Editing an antibody Fv against a putative TonB box-like protein

Target, a putative TonB box-like protein or one domain of it: MFYRHYKGNDYYVLGVVKQGVNPEKAKGYLSATHTETGHVQPVFLYENGFHANIDDSLILYIDTQGNYWLRPEEMFFEYVEVDGQSVRRFTPFNPRTMGGN

Starting antibody Fv: VH: QVQLQQSGPELVRPGVSVKISCKGSGHPGEHEFLHWVRQSHVKSLEWIGVINLDEGGANYNQRFKGKATMTVDKSSSTAYLELARLTSEDSAIYYCSRKSYGGYSLGSYWGQGTTLTVSS VL: DIMLTQSPLSLPVSLGDQASISCRSSQGLWESYGNYVLEWYLQKPGQSPKLLIYKTSNRASGVPDRFSGSGSGTDFILKISRVEAEDLGVYYCFQNVSKTSTFGGGTKLEIK

A model of the two together, with the target as the first chain:
């Protein structure tokens, strides 16, 4: 699903990453950067989802330059104050109706 | 090319605090990080922590929790490292480092270093 | 924390020699899933560290092809095929797999 950050950049959410890694179940992996720590870590691709060695619920998303990101789920969906107004950090949008402006 | 300019050398007595600055060019985006690293003659390079230049979230090496505090002033593009309760073991060169490539953990751009000498 | 142990601590060479520097991690750095987060840095005297190798084997921009990185699991190697005077200094490996990033202890490349 497409989301727009309140600073105007667009992202695509791939899913929620679950705790616990069994390498024998992994069909592949990608490298993602944690938005709060700056650490790069593997996210393992299972048949039905994403798993990583994590201690928090993380949203996996990709930017327009092809970089993968991990952000705490609570932080992804929270509201932030911008110029005295409460706005979503990430707002979902449909590229057909919003034109990706 | 990103350039990181650090504050000048510090000579201080034990027990005081010091605040080191690292000024970058340009404004940080949503996913930009700055690392602090120190280098002593005895322990070589040690990672102190990383701070998100946009949102200010910080992750510290546990050895430096309570010793180091990282902050950012976005309006001046300046990051700060404050070191408390200094001892001679804190004498080192302190570097800032900024990531320029997606997916790398430590950056390609380094400040010139700030020498801290803690003497009795 | 993941500990990185470098060897040797000092590597005396003659110009033109091949050099090999080892970095061993206390935990696997997942080569079977790609070479990620292991980096090599060179610090020349009086200078800040500079990135040489990222993701175990990729040369950073402007790094000569006489530098090569390799490794798997817990064992990683930086090779210099023909040492030049500009290569002298201290080499560090670095990882960012855990919440606390760590450096190796360093390997000083110096003239015999």
């Amino acid at each position: 699903m497409f989301y727009r950050h309140y600073k105007g950049n667009d992202y695509y959410v791939l899913g929620v990453v679950k705790q616990g890694v069994n390498p024998e179940k992994a069909k592949g992996y990608l490298s993602a950067t944690h938005t709060e720590t700056g650490h790069v870590q593997p996210v393992f691709l299972y048949e039905n989802g994403f798993h990583a060695n994590i201690d928090d619920s993380l949203i996996l998303y990709i930017d327009t330059q092809g970089n993968y990101w991990l952000r705490p789920e609570e932080m992804f969906f929270e509201y932030v104050e911008v110029d005295g107004q409460s706005v979503r950090r990430f707002t979902p949008f449909n590229p057909r109706t919003m034109g990706g402006n | 090319q990103v350039q990181l300019q650090q504050s000048g050398p510090e000579l201080v007595r034990p027990g005081v605090s010091v605040k080191i600055s690292c000024k970058g060019s340009g404004h940080p985006g949503e996913h930009e990080f700055l690392h602090w690293v120190r280098q002593s003659h005895v322990k070589s390079l040690e990672w102190i922590g990383v701070i998100n230049l946009d949102e200010g979230g910080a992750n510290y090496n546990q050895r430096f929790k309570g010793k180091a505090t990282m902050t950012v002033d976005k309006s001046s593009s300046t990051a700060y490292l404050e070191l408390a309760r200094l001892t001679s073991e804190d004498s080192a060169i302190y570097y800032c480092s900024r990531k320029s490539y997606g997916g790398y953990s430590l950056g390609s751009y380094w400040g010139q270093g700030t020498t801290l000498t803690v003497s009795s | 924390d993941i500990m990185l142990t470098q060897s040797p601590l000092s590597l005396p060479v003659s110009l033109g020699d091949q050099a090999s520097i080892s970095c061993r991690s206390s935990q696997g750095l997942w080569e079977s899933y790609g070479n990620y987060v292991l980096e090599w840095y060179l610090q020349k005297p009086g200078q800040s560290p500079k990135l040489l190798i990222y993701k175990t084997s990729n040369r950073a921009s402007g790094v000569p092809d006489r530098f090569s990185g390799s490794g798997s699991g817990t064992d990683f190697i930086l090779k210099i095929s023909r040492v030049e005077a500009e290569d002298l200094g201290v080499y560090y490996c670095f990882q960012n797999v855990s919440k606390t990033s760590t450096f190796g202890g360093g390997t000083k490349l110096e003239i015999k």

The site combines strands, which carry Tyr11, Tyr29, His39, Tyr61, Trp69 and Arg71, with loops bearing Lys7, Thr35, Glu36, Thr37 and Arg89. Binder residues are prefixed H: (heavy chain) or L: (light chain), and unprefixed residues belong to the target. Numbering is sequential along each chain and follows no antibody scheme. All structures and binding outcomes here are predicted, not measured. Each round edits the best design so far, the incumbent, and is compared with it.

Round 1 tests L:Tyr33→Leu, and the predicted interaction with the target is essentially unaffected. This CDR-L1 position keeps its backbone hydrogen bond to Tyr29 and its contact with Phe44. It stops packing against Tyr29, and L:Gly34 loses its backbone bond to that residue. The aromatic ring appears dispensable, but the incumbent stays.

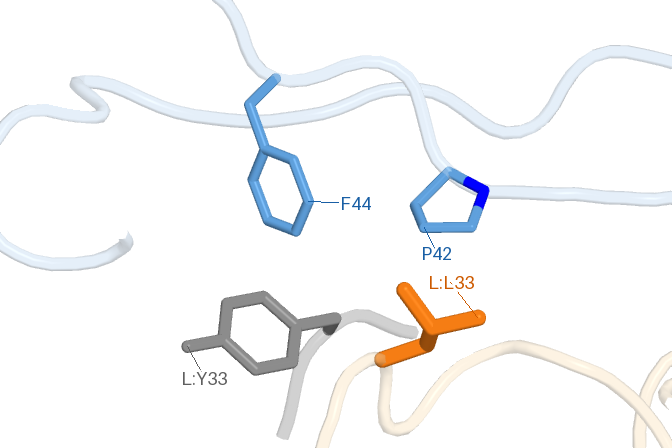
L:Tyr33→Leu beside target Pro42 and Phe44, with the old binder overlaid on the new pose, the old side chain gray, the new one orange and target residues blue. Dashes in these pictures mark polar contacts in a single prediction; only those that persist from model to model count as bonds in the text.

With H:Val50→Thr in round 2, binding is expected to stay level. Valine in CDR-H2 packs against Thr37, which the similarly sized but more polar threonine only grazes. Light-chain hydrogen bonds to Tyr29 and His39 also lapse, apparently at little cost. The edit is not kept.

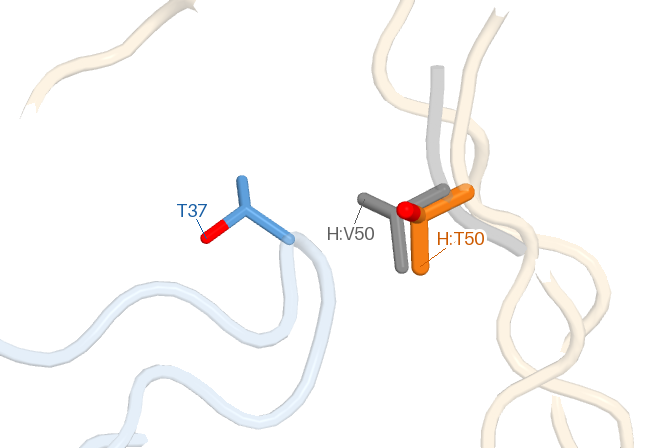
H:Val50→Thr beside target Thr37.

After H:Gly103→Phe + L:Ser101→Arg in round 3, the modelled binder holds the target more loosely than the incumbent does. The CDR-H3 glycine has no stable contact, and the CDR-L3 serine just brushes His39. Both replacements add considerable bulk, but the variant cannot be placed reliably, so the cause is unresolved. Both are dropped.

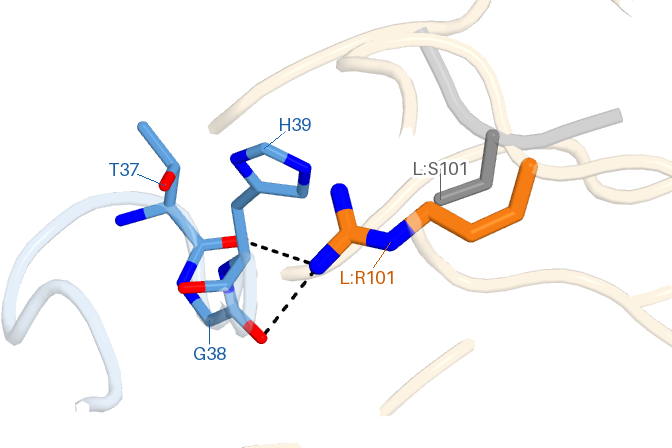
L:Ser101→Arg near target Thr37, Gly38 and His39.

Round 4 introduces H:Tyr104→Glu + L:Tyr36→Phe, and predicted engagement intensifies. The CDR-H3 tyrosine only skims Gly38 and Val40, and its replacement makes no lasting contact. L:36 in CDR-L1 has none before or after. The contacts do not explain the gain, and both edits enter the incumbent.

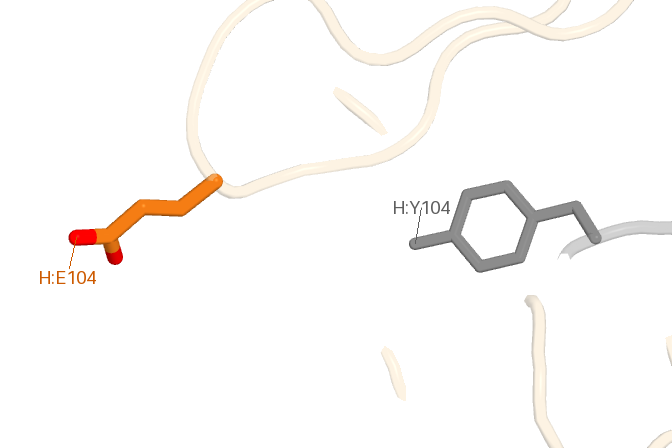
H:Tyr104→Glu, with the old binder overlaid on the new pose and no target residue close enough to draw.

With H:Glu55→Asp in round 5, the binder is predicted to grip the target better. In the incumbent, this CDR-H2 glutamate packs against Met75 and forms a salt bridge with Arg89. Aspartate keeps the Met75 contact and pairs with Arg71. The shorter side chain may position its charge better for that arginine, enough to offset the nearby negative charge of Glu36. The edit is carried forward.

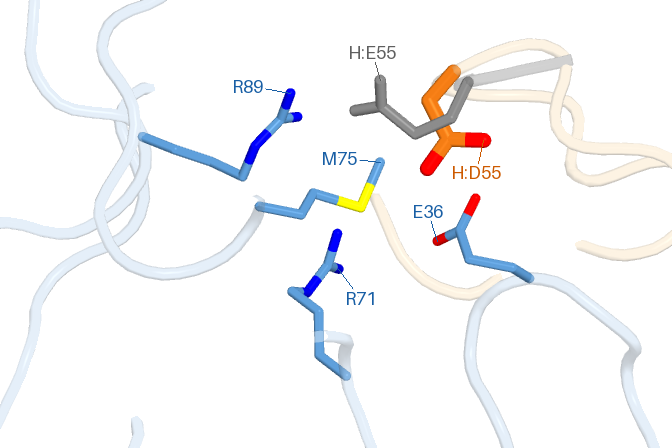
H:Glu55→Asp among target Glu36, Arg71, Met75 and Arg89.

Round 6 alters the binder by L:Ser101→Tyr, leaving its computed grip about as it was. Serine hardly reaches His39, whereas tyrosine packs against it and hydrogen-bonds to both His39 and the Thr37 backbone. L:Trp30 also settles against Pro42. These added contacts bring no clear benefit, and the incumbent is unchanged.

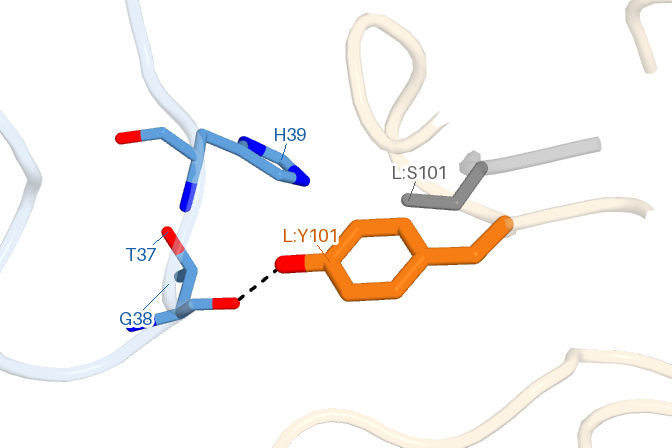
L:Ser101→Tyr beside target Thr37, Gly38 and His39.

Round 7 tests H:Asp54→Glu + L:Glu31→Asp, and the predicted interaction suffers. The CDR-H2 aspartate forms a salt bridge with Lys7. The longer glutamate leaves Lys7 for Arg71 and Arg89, while packing against and hydrogen-bonding to His5 and Tyr6. L:31 has no stable contact in either form. The Lys7 pairing may be worth more than its replacements, although the edits are not separated. Neither is kept.

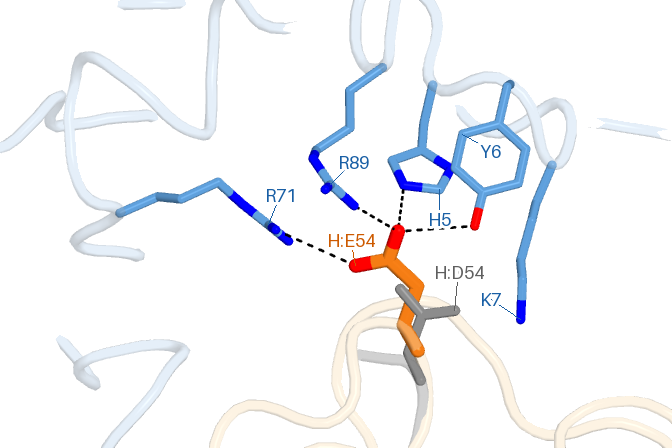
H:Asp54→Glu among target His5, Tyr6, Lys7, Arg71 and Arg89.

With H:Asp55→Ile + L:Tyr33→Met in round 8, binding is expected to decrease. Isoleucine retains the Met75 contact and avoids repulsion from Glu36, but cannot pair with Arg71. Methionine only grazes Gln41 and Pro42, whereas the tyrosine now packs against Pro42. Since L:33 tolerates leucine in round 1, the lost salt bridge is the likelier cause. The incumbent stands.

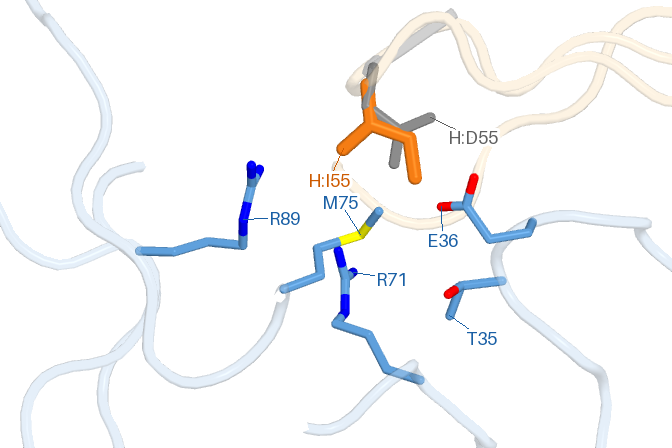
H:Asp55→Ile among target Thr35, Glu36, Arg71, Met75 and Arg89.

After H:Phe33→Leu + H:Ala58→Ser in round 9, the modelled binder holds on more tightly. The CDR-H1 phenylalanine packs against Thr33, Thr35, Gly38 and Trp69, while leucine touches this region only lightly. H:58 in CDR-H2 brushes Glu36 before and after. Elsewhere, the H:Glu30 backbone bonds to Arg71, and H:Tyr101 packs against Asn67 and Trp69. A smaller side chain may let neighbouring loops settle, but neither edit can be credited alone. Both are carried forward.

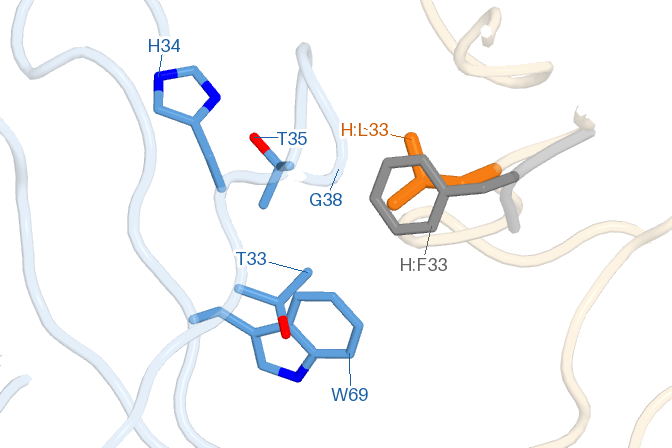
H:Phe33→Leu near target Thr33, His34, Thr35, Gly38 and Trp69.

Round 10 introduces H:Asn52→Lys + H:Gly57→Ser + L:Ser98→Arg, and predicted engagement wanes sharply. In CDR-H2, the asparagine's hydrogen bond to the Thr35 backbone gives way to a salt bridge with Glu36. The lysine also brings positive charge close to Arg71, and H:Asp55 loses both Arg71 and Met75. The other edited positions make only glancing contacts. Disruption around Arg71 plausibly outweighs the new charge pair, and the set is discarded.

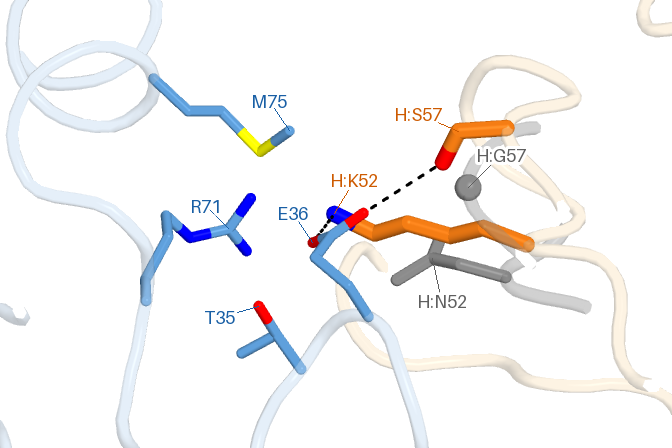
H:Asn52→Lys + H:Gly57→Ser near target Thr35, Glu36, Arg71 and Met75.

With L:Tyr33→Asn + L:Val37→Asn + L:Ser101→Tyr in round 11, the binder is predicted to grip better. L:33 gives up its contacts with Pro23, Tyr29 and Phe44, while L:37 in CDR-L1 still packs against Val40. Unlike the serine, L:Tyr101 hydrogen-bonds to the backbone of Thr37, Gly38 and His39. H:Leu33 and H:Asn52 now pack against Glu36, and H:Asn59 bonds to its backbone, although H:Tyr101 leaves Asn67 and Trp69. Because L:Ser101→Tyr alone is neutral in round 6, the gain may depend on the combination or on the intervening edits. All three join the incumbent.

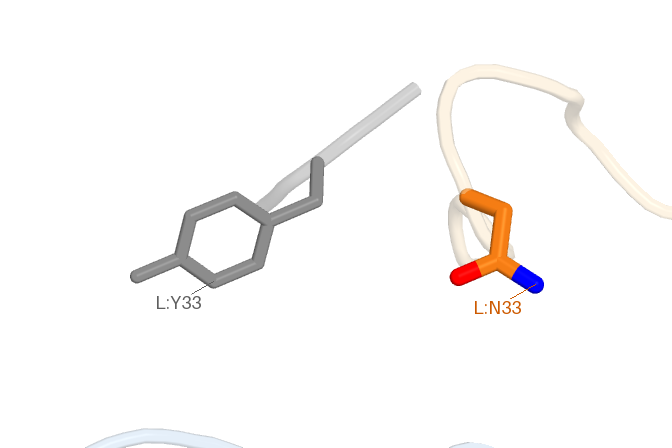
L:Tyr33→Asn, with the old binder overlaid on the new pose and no target residue close enough to draw.

Round 12 alters the binder by H:Asn52→Ser + H:Asp55→Tyr + L:Tyr101→Trp, greatly loosening its computed grip. Serine bonds to Glu36 in place of the Thr35 backbone. Tyrosine packs against Glu36 and Met75 but forfeits the Arg71 salt bridge. Tryptophan, lacking a hydroxyl, rests against Thr37 and Gly38 without the backbone bonds, and H:Asn59 loses its bond to Glu36. Packing seems a poor substitute for these polar contacts, though no single edit can be blamed. None is kept.

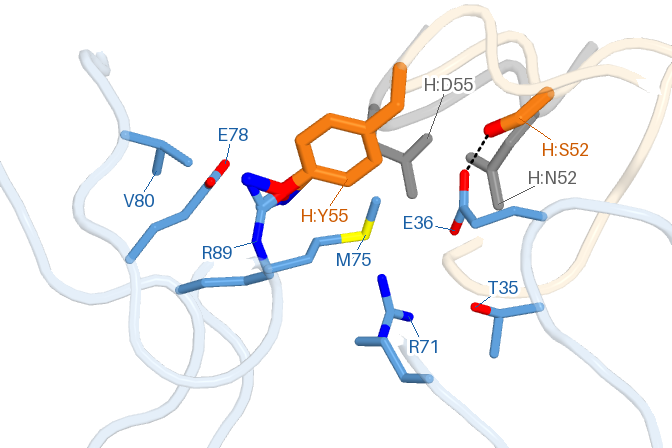
H:Asp55→Tyr + H:Asn52→Ser near target Thr35, Glu36, Arg71, Met75 and Arg89.

Round 13 tests L:Tyr101→His, and the predicted interaction is largely unaffected. Histidine keeps the Thr37 backbone bond and packs against Gly38, without bonding to Gly38 or His39. H:Asn59 and L:Asn96 gain bonds to the backbone of Thr37 and Val40 respectively, while some heavy-chain packing at Thr35 and Glu36 is lost. A smaller polar ring appears adequate, but the incumbent retains tyrosine.

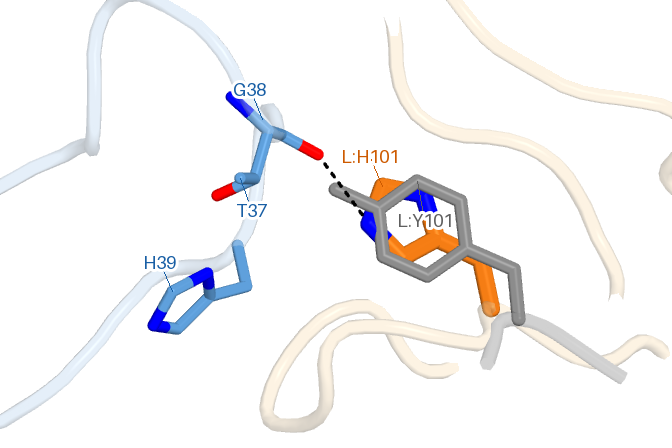
L:Tyr101→His beside target Thr37, Gly38 and His39.

With L:Trp30→Leu + L:Tyr101→Ser in round 14, binding is expected to decrease. The CDR-L1 tryptophan lies against Tyr29, Gln41 and Pro42, and the tyrosine bonds to the backbone from Thr37 to His39. Neither smaller replacement holds a contact, and new bonds from L:Asn96 do not appear to compensate. Given round 6, the lost tryptophan surface may matter more, but it is not tested alone. Both edits are dropped.

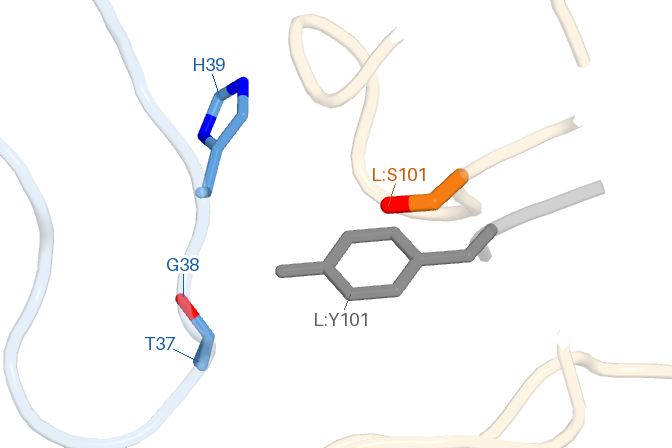
L:Tyr101→Ser near target Thr37, Gly38 and His39.

After H:Asp54→Glu + L:Lys99→His in round 15, the modelled binder holds on more loosely. Glutamate again abandons Lys7 for Arg71 and Arg89, with contacts to His5 and Tyr6. In CDR-L3, the mostly uncharged histidine loses the lysine's salt bridge to target Asp55. Either change could be responsible, although the echo of round 7 suggests that aspartate suits H:54 better. The incumbent stands.

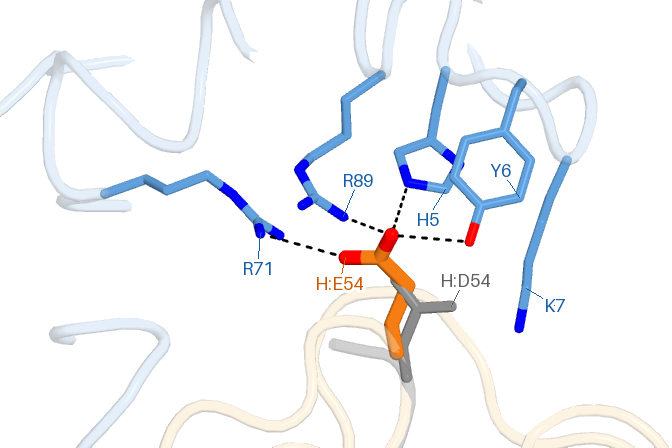
H:Asp54→Glu among target His5, Tyr6, Lys7, Arg71 and Arg89.

Round 16 introduces H:His31→Tyr + H:Asn59→Ser, and predicted engagement falls steeply. The CDR-H1 histidine nestles among Tyr11, Thr35, Tyr61 and Trp69, hydrogen-bonding to Tyr61. The CDR-H2 asparagine bonds to the Glu36 backbone and packs against Thr37. Tyrosine may be too large and serine too short for these roles, but the variant has no reliable pose to confirm this. Neither edit is kept.

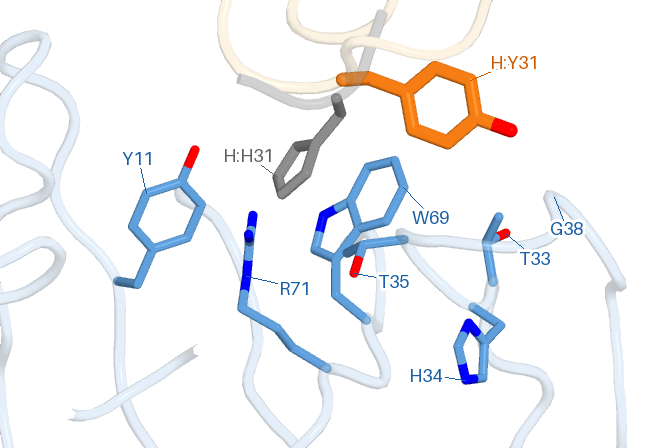
H:His31→Tyr near target Tyr11, Thr35, Trp69 and Arg71.

The best design overall is that of round 11, with a confidently modelled interface and predicted binding far better than at the start. It carries H:Phe33→Leu + H:Glu55→Asp + H:Ala58→Ser + H:Tyr104→Glu + L:Tyr33→Asn + L:Tyr36→Phe + L:Val37→Asn + L:Ser101→Tyr.

Final antibody Fv: VH: QVQLQQSGPELVRPGVSVKISCKGSGHPGEHELLHWVRQSHVKSLEWIGVINLDDGGSNYNQRFKGKATMTVDKSSSTAYLELARLTSEDSAIYYCSRKSYGGESLGSYWGQGTTLTVSS VL: DIMLTQSPLSLPVSLGDQASISCRSSQGLWESNGNFNLEWYLQKPGQSPKLLIYKTSNRASGVPDRFSGSGSGTDFILKISRVEAEDLGVYYCFQNVSKTYTFGGGTKLEIK

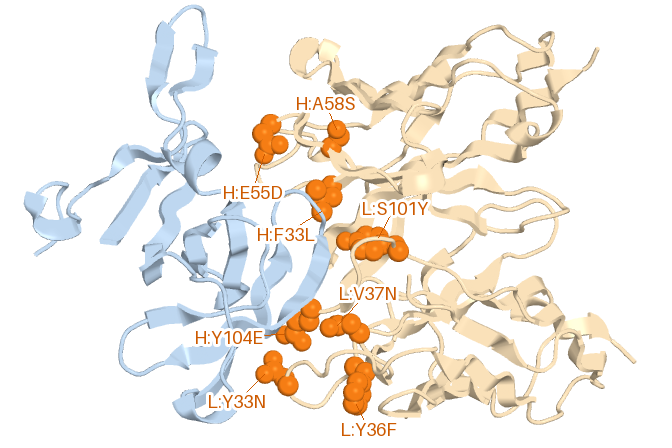
The whole final complex, with the target pale blue, the binder pale orange and side chains that differ from the start shown as orange spheres.

Against this target, the predictions favor short acidic side chains in CDR-H2, with H:Asp54 facing Lys7 and H:Asp55 facing Arg71. Only the preference at H:55, for aspartate over glutamate, is isolated by a single edit. They also favor hydrogen bonds to the backbone from Thr35 to His39, supplied by H:Asn52, H:Asn59 and tyrosine or histidine at L:101. The other apparent supports are the compact ring of H:His31 among the target's aromatics, the broad surface of L:Trp30 over Tyr29, Gln41 and Pro42, and the positive charge of L:Lys99 opposite target Asp55. Neither H:33 nor L:33 appears to need an aromatic ring.

Judging from combined edits, the predictions disfavor lengthening H:54, removing the charge at H:55, placing a positive charge near Arg71, enlarging H:31 and shrinking L:30. Extra contacts alone do not reliably improve predicted binding, especially when they displace an existing salt bridge or backbone hydrogen bond.